The surface this binder covers is mostly helical, with a loop at the start of the target's chain and a hydrophobic stretch near its end. It belongs to an ArnR1-like winged helix-turn-helix domain-containing protein from Methanocella arvoryzae.

Target sequence: MKNLDKAIAGKLRAYGDIIYHSMIRSQARRKILLDLKRNGPGNTTDLSTRTGYHYSNTRGALVGNGEKYDSELSLVTTGLANADPGTKEIIYSLTPTGEEVANIVEQIWDN

The binder is an 88-residue minibinder with three helices, and at the outset it has no reliable predicted position on the target.

Starting sequence: MSVRERLRRALERQDRRLDRLERNPEAFEDDERDFLRDAFRYLRALLDNVDRMSADEARDLFRQAMKVLDEFDRVADEVEERLRRRRR

Co-folded model of the target and the binder:
């Protein structure tokens, strides 16, 4: 196993519950989270286009969809992303916690 | 045997198990292969970094590790049963 960055290794415990409940169980949530880190804020359509996930799965990762994407594990509900109301569409962006979790996710799964 | 050593041995066993399953990729469905790989990477990261943690932090992470290992085993069992059925 590759060694984690020392700055991130100390944070594994602090974010362990989020990583266990939300990140391990869904590649879509991880990939949408990483897209927000790498390419910045966007609405659901932007994120769907940038990641290649279908709109429904993208929305499921962001806020849940009443089917396979539990809203309690979503990026917004777990505090990893902000949902800013715009004039026409909601714009999602990373919270400070979301930035740190994205760094951990990137080093564990996308390095 | 310590909890850390039990986890290390479990990961060694599951590593060999995953290697065997990946030589028979037709047995995987949906996202099973990706899940098994992703779960293993998480468990390995925990084990490799446990020495940087307090005793309380390590205990909490071992609880999480055991849950992830249980899920790994459940998915791997399903893949192995499917492989066994196909070879009949």
């Amino acid at each position: 196993m590759k060694n984690l960055d020392k700055a991130i290794a100390g944070k594994l415990r602090a974010y362990g519950d989020i990583i266990y409940h939300s990140m391990i169980r869904s590649q879509a949530r991880r990939k949408i989270l990483l897209d927000l880190k790498r390419n910045g804020p966007g609405n659901t359509t932007d994120l769907s286009t940038r990641t290649g996930y279908h709109y429904s799965n993208t929305r499921g990762a962001l806020v849940g969809n009443g089917e396979k994407y539990d809203s309690e594990l979503s990026l917004v509900t777990t505090g990893l992303a902000n949902a800013d109301p715009g004039t026409k569409e909601i714009i999602y962006s990373l919270t400070p916690t979301g930035e740190e979790v994205a760094n951990i996710v990137e080093q564990i799964w996308d390095n | 045997m310590s909890v850390r050593e039990r986890l290390r041995r479990a990961l060694e066993r599951q590593d060999r198990r995953l290697d065997r399953l990946e030589r028979n990729p037709e047995a995987f469905e949906d996202d099973e292969r990706d899940f098994l790989r992703d779960a293993f990477r998480y468990l390995r990261a925990l084990l490799d970094n446990v020495d940087r943690m307090s005793a309380d932090e390590a205990r909490d992470l071992f609880r999480q590790a055991m849950k992830v290992l249980d899920e790994f085993d459940r998915v791997a069992d399903e893949v192995e049963e499917r492989l066994r059925r196909r070879r009949r």

All structures and binding effects described here are computed, and none has been measured. Each step makes one or more swaps in the baseline, the best binder design so far.

## Step 1: Lysine on helix 3

What does Lys67Asn do for the starting design? The prediction is essentially unchanged. The shorter, neutral asparagine rests against target Tyr20, but that contact brings no clear advantage, so the starting design remains the baseline.

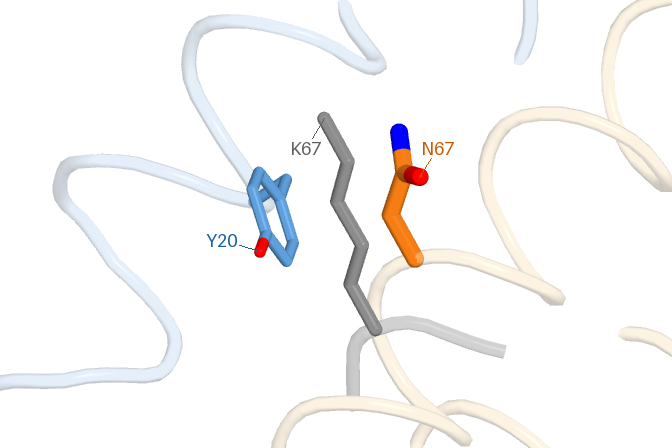
Lys67Asn beside target Tyr20, with the old side chain in gray, the new one in orange and target residues in blue. Dashes in these pictures mark polar contacts in a single prediction; the text counts only contacts that most of the models share.

## Step 2: Glycine in helix 2

What happens when Asp38Gly removes a side chain altogether? The design is predicted to bind far more tightly. It now takes up a defined position, with the backbone of Gly38 hydrogen bonded to target Trp109. Glycine usually costs a helix some stability, but here it may let helix 2 approach the bulky tryptophan closely. Asp38Gly enters the baseline.

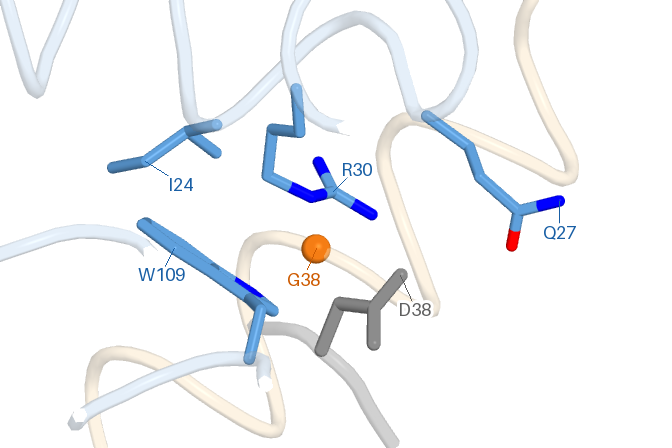
Asp38Gly with target Ile24, Gln27, Arg30 and Trp109.

## Step 3: An amide and two hydrophobes

How does Gly38Asn + Arg52Leu + Val68Ile fare? It comes out far behind in the prediction. In the baseline, Gly38 bonds to target Trp109, Arg52 bonds to the backbone of target Leu4, and Val68 leans on target Tyr20. The variant cannot be placed reliably. Asparagine may crowd the tryptophan, and a leucine side chain cannot donate a hydrogen bond, but these effects are not separated.

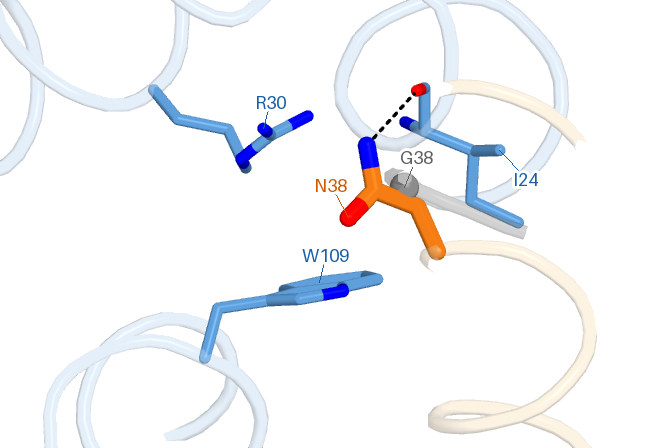
Gly38Asn with target Ile24, Arg30 and Trp109.

## Step 4: A ring at position 48

Does Asp48Tyr make a difference? The calculation puts it about level with the baseline. Aspartate only grazes target Met1, whereas tyrosine lies against it. Binder Met53 also gains contact with target Ala9, while binder Asn49 loses its packing against target Asn3. The gains and losses may cancel, and the swap is not kept.

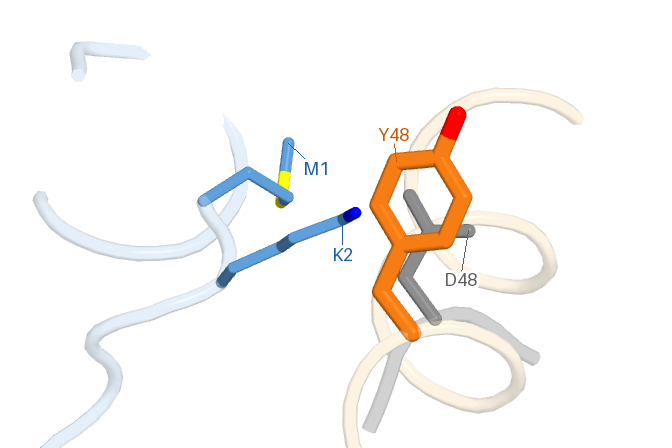
Asp48Tyr with target Met1 and Lys2.

## Step 5: Helix 1 and position 38

What comes of Val3Pro + Leu18Lys + Gly38Asp? The combination is disfavored by the calculation. Neither helix 1 position has a lasting target contact, before or after. Asp38 keeps the backbone bond to target Trp109, presses against it and forms a salt bridge with target Arg30. However, binder Arg37 now sits near that same positive charge, and binder Ala45 loses target Ile108. Those costs may outweigh the salt bridge, though the helix 1 swaps could also contribute.

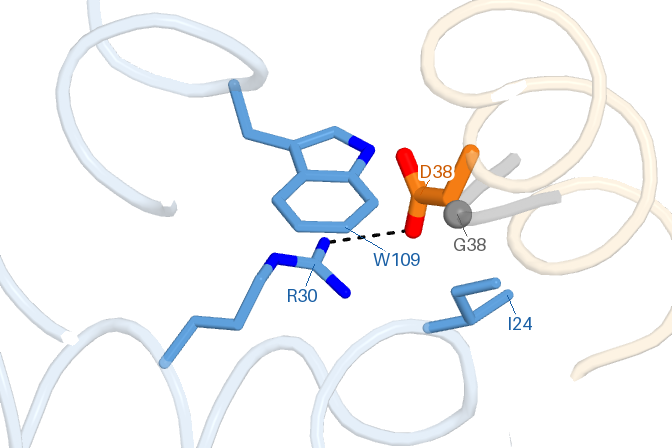
Gly38Asp with target Ile24, Arg30 and Trp109.

## Step 6: Along helix 2

Where does Arg41Phe + Tyr42Val + Arg52Glu lead? It is predicted to bind far more weakly. Baseline Arg41 lies against target Trp109, and Tyr42 nestles among target Ile19, Ile24, Ile108 and Trp109. After the swaps, no convincing complex emerges. Valine is probably too short to span that hydrophobic patch, and glutamate cannot replace Arg52 as a donor to the target backbone.

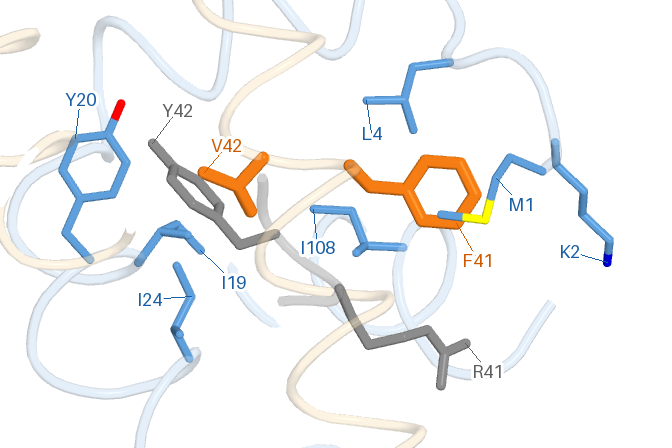
Tyr42Val + Arg41Phe with target residues including Ile19, Tyr20, Ile24 and Ile108.

## Step 7: Isoleucine at position 38

Does the hydrophobic swap Gly38Ile suit this site? It is strongly disfavored by the calculation. The arrangement that held Gly38 against target Trp109 gives way to an uncertain one. Because this swap comes alone, it is good evidence that room matters more here than hydrophobic character.

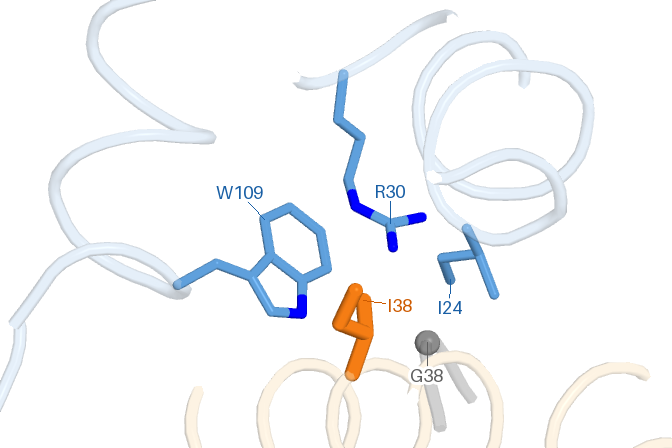
Gly38Ile with target Ile24, Arg30 and Trp109.

## Step 8: The early turns of helix 2

What is the effect of Asp34Leu + Phe35Gly + Arg41Lys? The design falls far behind in the prediction. Before the swaps, Asp34 skims target Ile24, Arg25 and Gln27, Phe35 covers target Ile24 and Arg25, and Arg41 meets target Trp109. Afterward the binder has no settled position. Losing the phenylalanine ring is a plausible cause, as is trading arginine's flat end group for lysine's amine.

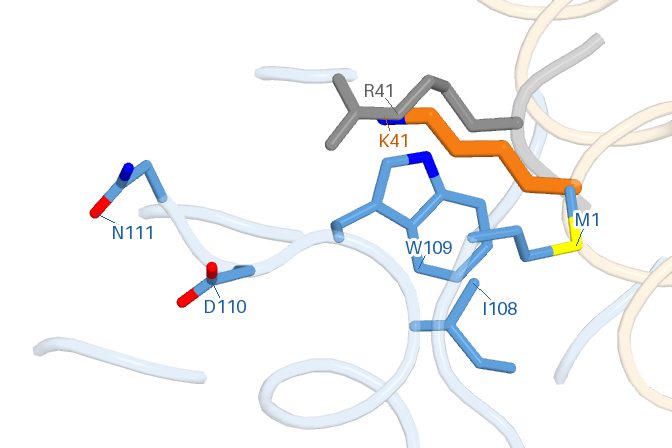
Arg41Lys with target residues including Met1, Ile108 and Trp109.

## Step 9: Three polar positions

How about Asp34Leu + Arg44Gln + Asn49Ser? Predicted binding is much weaker. Leu34 firms up a light touch on target Gln27, but Gln44 gives up arginine's contact with target Met1. Ser49 still meets target Leu4, yet lacks asparagine's hydrogen bond to its backbone and the contact with target Asn3. Binder Met53 and Lys67 gain packing against target Ala9 and Tyr20, respectively, which apparently cannot offset a looser hold on the target's opening loop.

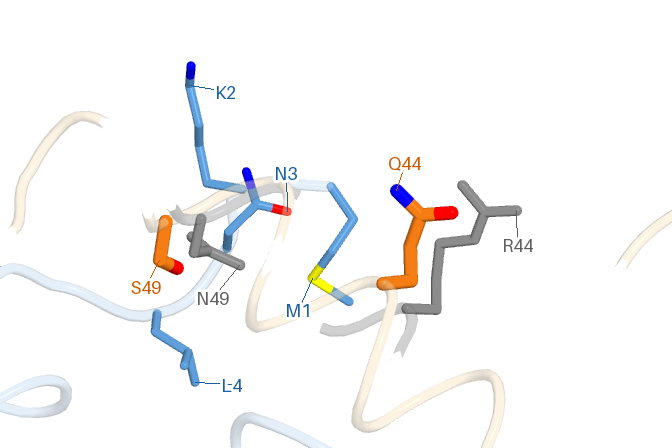
Asn49Ser + Arg44Gln with target Met1, Lys2, Asn3 and Leu4.

## Step 10: Length and charge

How does the design respond to Asp34Glu + Leu46Ala + Glu57Lys? It is heavily disfavored by the calculation. In the baseline, Asp34 is peripheral, Leu46 brushes target Leu12, and Glu57 lies against target Arg13. The variant yields no dependable complex. Lysine may repel that arginine, while alanine could leave a gap in the binder's own packing.

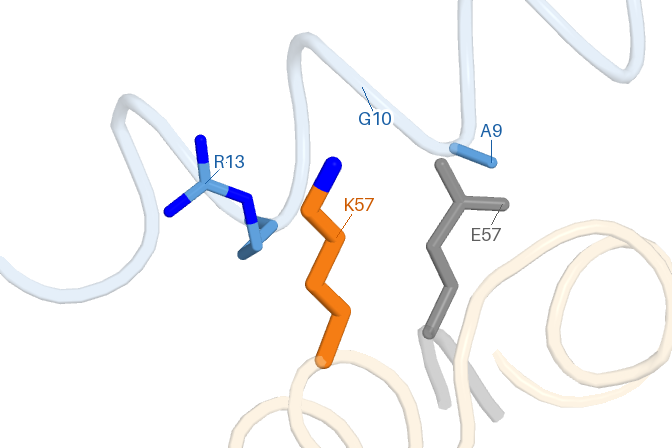
Glu57Lys with target Ala9, Gly10 and Arg13.

## Step 11: Tryptophan on helix 3

What does the large ring of Glu57Trp bring? The design comes out behind in the prediction. Tryptophan keeps the contact with target Arg13 and spreads onto target Ala9 and Gly10. Binder Lys67 also settles against target Tyr20, and binder Val68 against target Ile24. The added packing does not explain the result, though losing a negative charge near target Arg13 might.

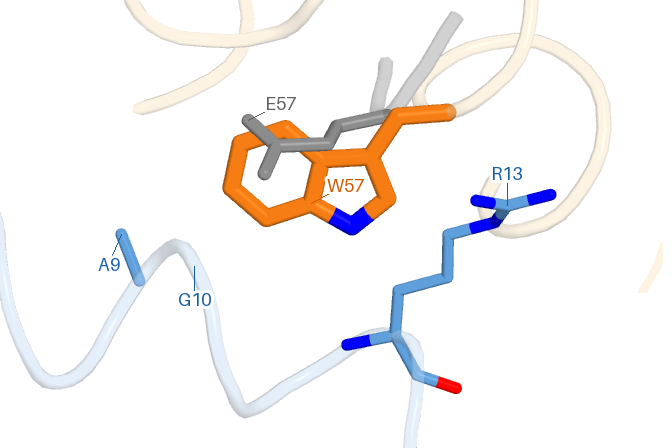
Glu57Trp with target Ala9, Gly10 and Arg13.

## Step 12: One ring out, another in

Does Tyr42Met + Leu46Val + Lys67Phe shift the balance? It does, toward much weaker predicted binding. Baseline Tyr42 fills the patch around target Ile24 and Trp109, while Leu46 and Lys67 only graze target Leu12 and Tyr20. The variant's placement is uncertain. Losing the tyrosine ring is the likeliest cause, although no step tests it alone.

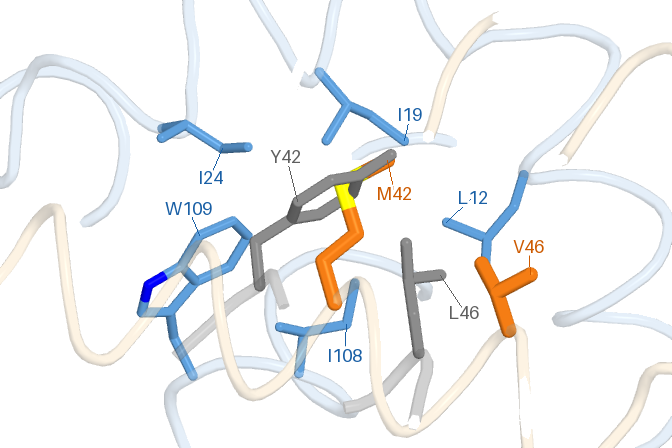
Tyr42Met + Leu46Val with target Leu12, Ile19, Ile24, Ile108 and Trp109.

## Step 13: A loop and helix 3

What follows from Asp30Gly + Val68Ile + Glu78Arg? The design comes out far ahead in the prediction. In the binder's loop, Gly30 lightly touches target Lys68, where aspartate had no lasting contact. Binder Ile68 rests on target Tyr20 as valine did, and position 78 has no steady partner in either form.

These small changes do not readily explain so large a gain. Isoleucine may cover the ring better, glycine may relax the loop, or the more positive net charge may help. All three swaps join Gly38 in the baseline.

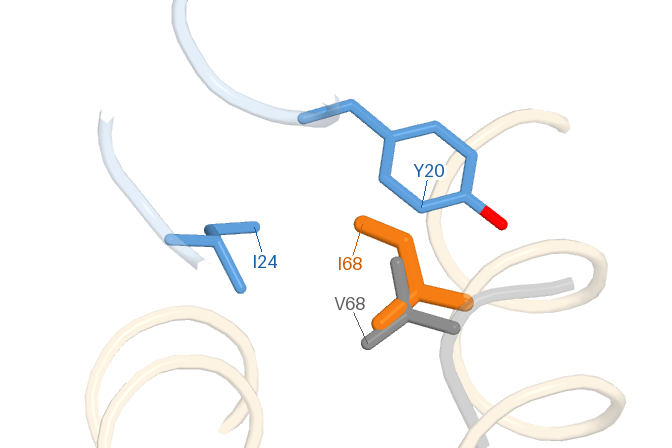
Val68Ile with target Tyr20 and Ile24.

## Step 14: Charge at position 67

Does reversing a charge with Lys67Glu matter? The variant is predicted to bind more weakly. Both side chains make only glancing contact with target Tyr20, so the contacts offer no explanation. A longer-range electrostatic effect is possible, and Lys67 stays.

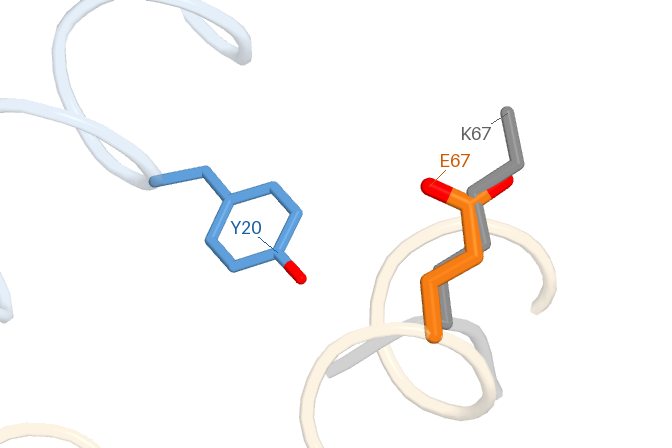
Lys67Glu with target Tyr20.

## Step 15: Two aspartates and an alanine

Where does Gly30Asp + Gly38Asp + Arg52Ala land? It ends up far behind in the prediction. Asp30 loses the light touch on target Lys68, and Ala52 loses the hydrogen bond to target Leu4. Asp38 again pairs with target Arg30, and binder Ile68 reaches target Ile24. Meanwhile, binder Tyr42 lets go of target Leu12, and binder Glu57 of target Ala9 and Gly10, suggesting that the binder sits differently across the whole site.

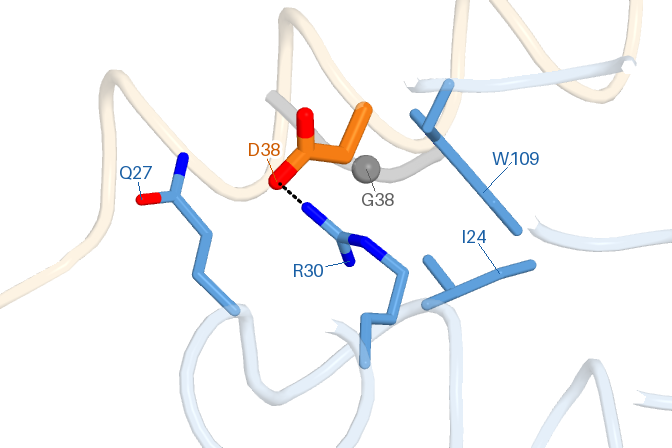
Gly38Asp with target Ile24, Gln27, Arg30 and Trp109.

## Step 16: A more hydrophobic face

How is Gly38Leu + Glu57Leu + Ile68Phe received? The calculation strongly disfavors it. Baseline Glu57 touches target Ala9 and Arg13 and hydrogen bonds to the backbone of target Gly10, while Gly38 and Ile68 meet target Trp109 and Tyr20. The variant has no trustworthy placement. Crowding at position 38 and the loss of glutamate would both fit earlier steps, and phenylalanine's share is unknown.

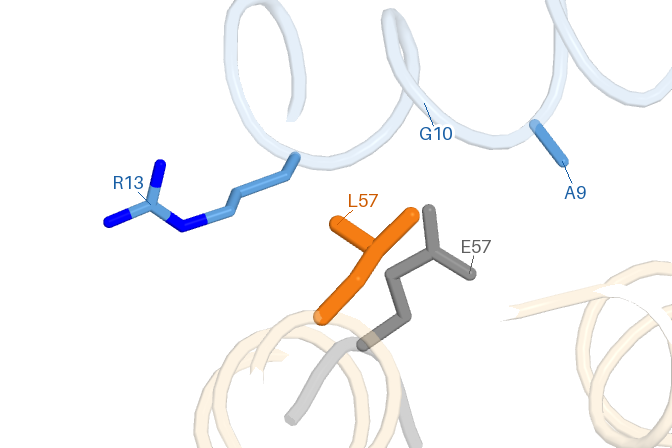
Glu57Leu with target Ala9, Gly10 and Arg13.

## Step 17: Across helices 1 and 2

What does Leu7Phe + Gly38Asp + Arg52Ala produce? The design is predicted to bind far more weakly. Position 7 has no lasting target contact either way. Asp38 forms its salt bridge with target Arg30, while Ala52 trades the bond to target Leu4 for a faint touch on target Ala9. Binder Phe35, Tyr42 and Glu57 lose target Arg25, Leu12 and Ala9, respectively. The two swaps shared with step 15 are the likely cause.

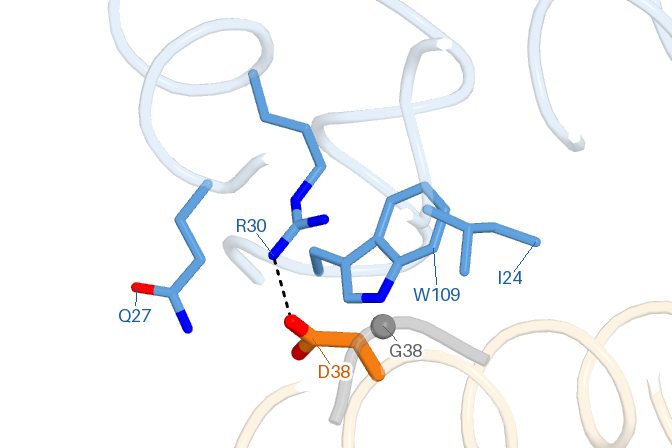
Gly38Asp with target Ile24, Gln27, Arg30 and Trp109.

## What this target wants

The best design overall is the one from step 13, which carries Asp30Gly + Asp38Gly + Val68Ile + Glu78Arg. It is predicted to bind far more tightly than the start, with a confidently modelled interface.

Final sequence: MSVRERLRRALERQDRRLDRLERNPEAFEGDERDFLRGAFRYLRALLDNVDRMSADEARDLFRQAMKILDEFDRVADRVEERLRRRRR

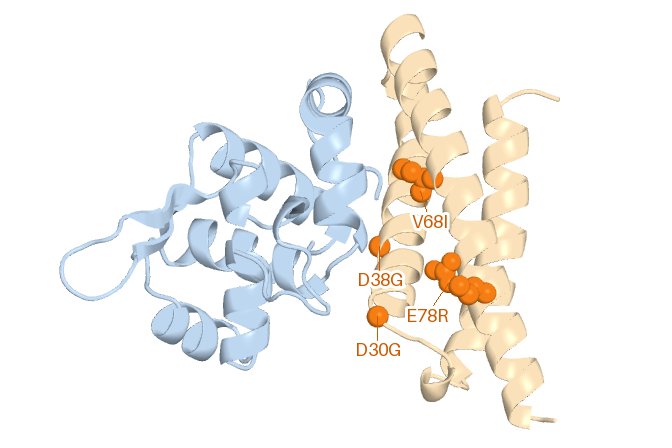
The final complex, with the target in pale blue, the binder in pale orange and the side chains that differ from the start as orange spheres.

The predictions favor a binder that engages through helices 2 and 3. The clearest preference is for glycine at position 38, with its backbone bonded to target Trp109. Around it, they favor aromatic rings: Tyr42 in the hydrophobic patch of target Leu12, Ile19, Ile24, Ile108 and Trp109, and Phe35 over target Ile24 and Arg25. Binder Arg41 and Ala45 add packing against target Trp109 and Ile108. At target Leu4, they favor polar side chains, with Asn49 alongside and Arg52 donating a hydrogen bond to its backbone. Apart from Gly38, these preferences rest on modelled contacts and combined swaps.

On helix 3, the favored design places acidic Glu57 and Asp60 at target Arg13, hydrophobic Leu61 at target Ala9 and Leu12, and Ile68 on target Tyr20. Binder Gln64 bonds to the backbone of target Gly16, and binder Glu71 pairs with target Tyr20 and Arg25.

The predictions argue against larger residues at binder position 38, against replacing Glu57, and against glutamate at 67. They also disfavor combinations that remove the rings at 35 and 42 or replace Asn49 or Arg52. On this surface, extra packing or a new salt bridge is not enough by itself to tighten predicted binding.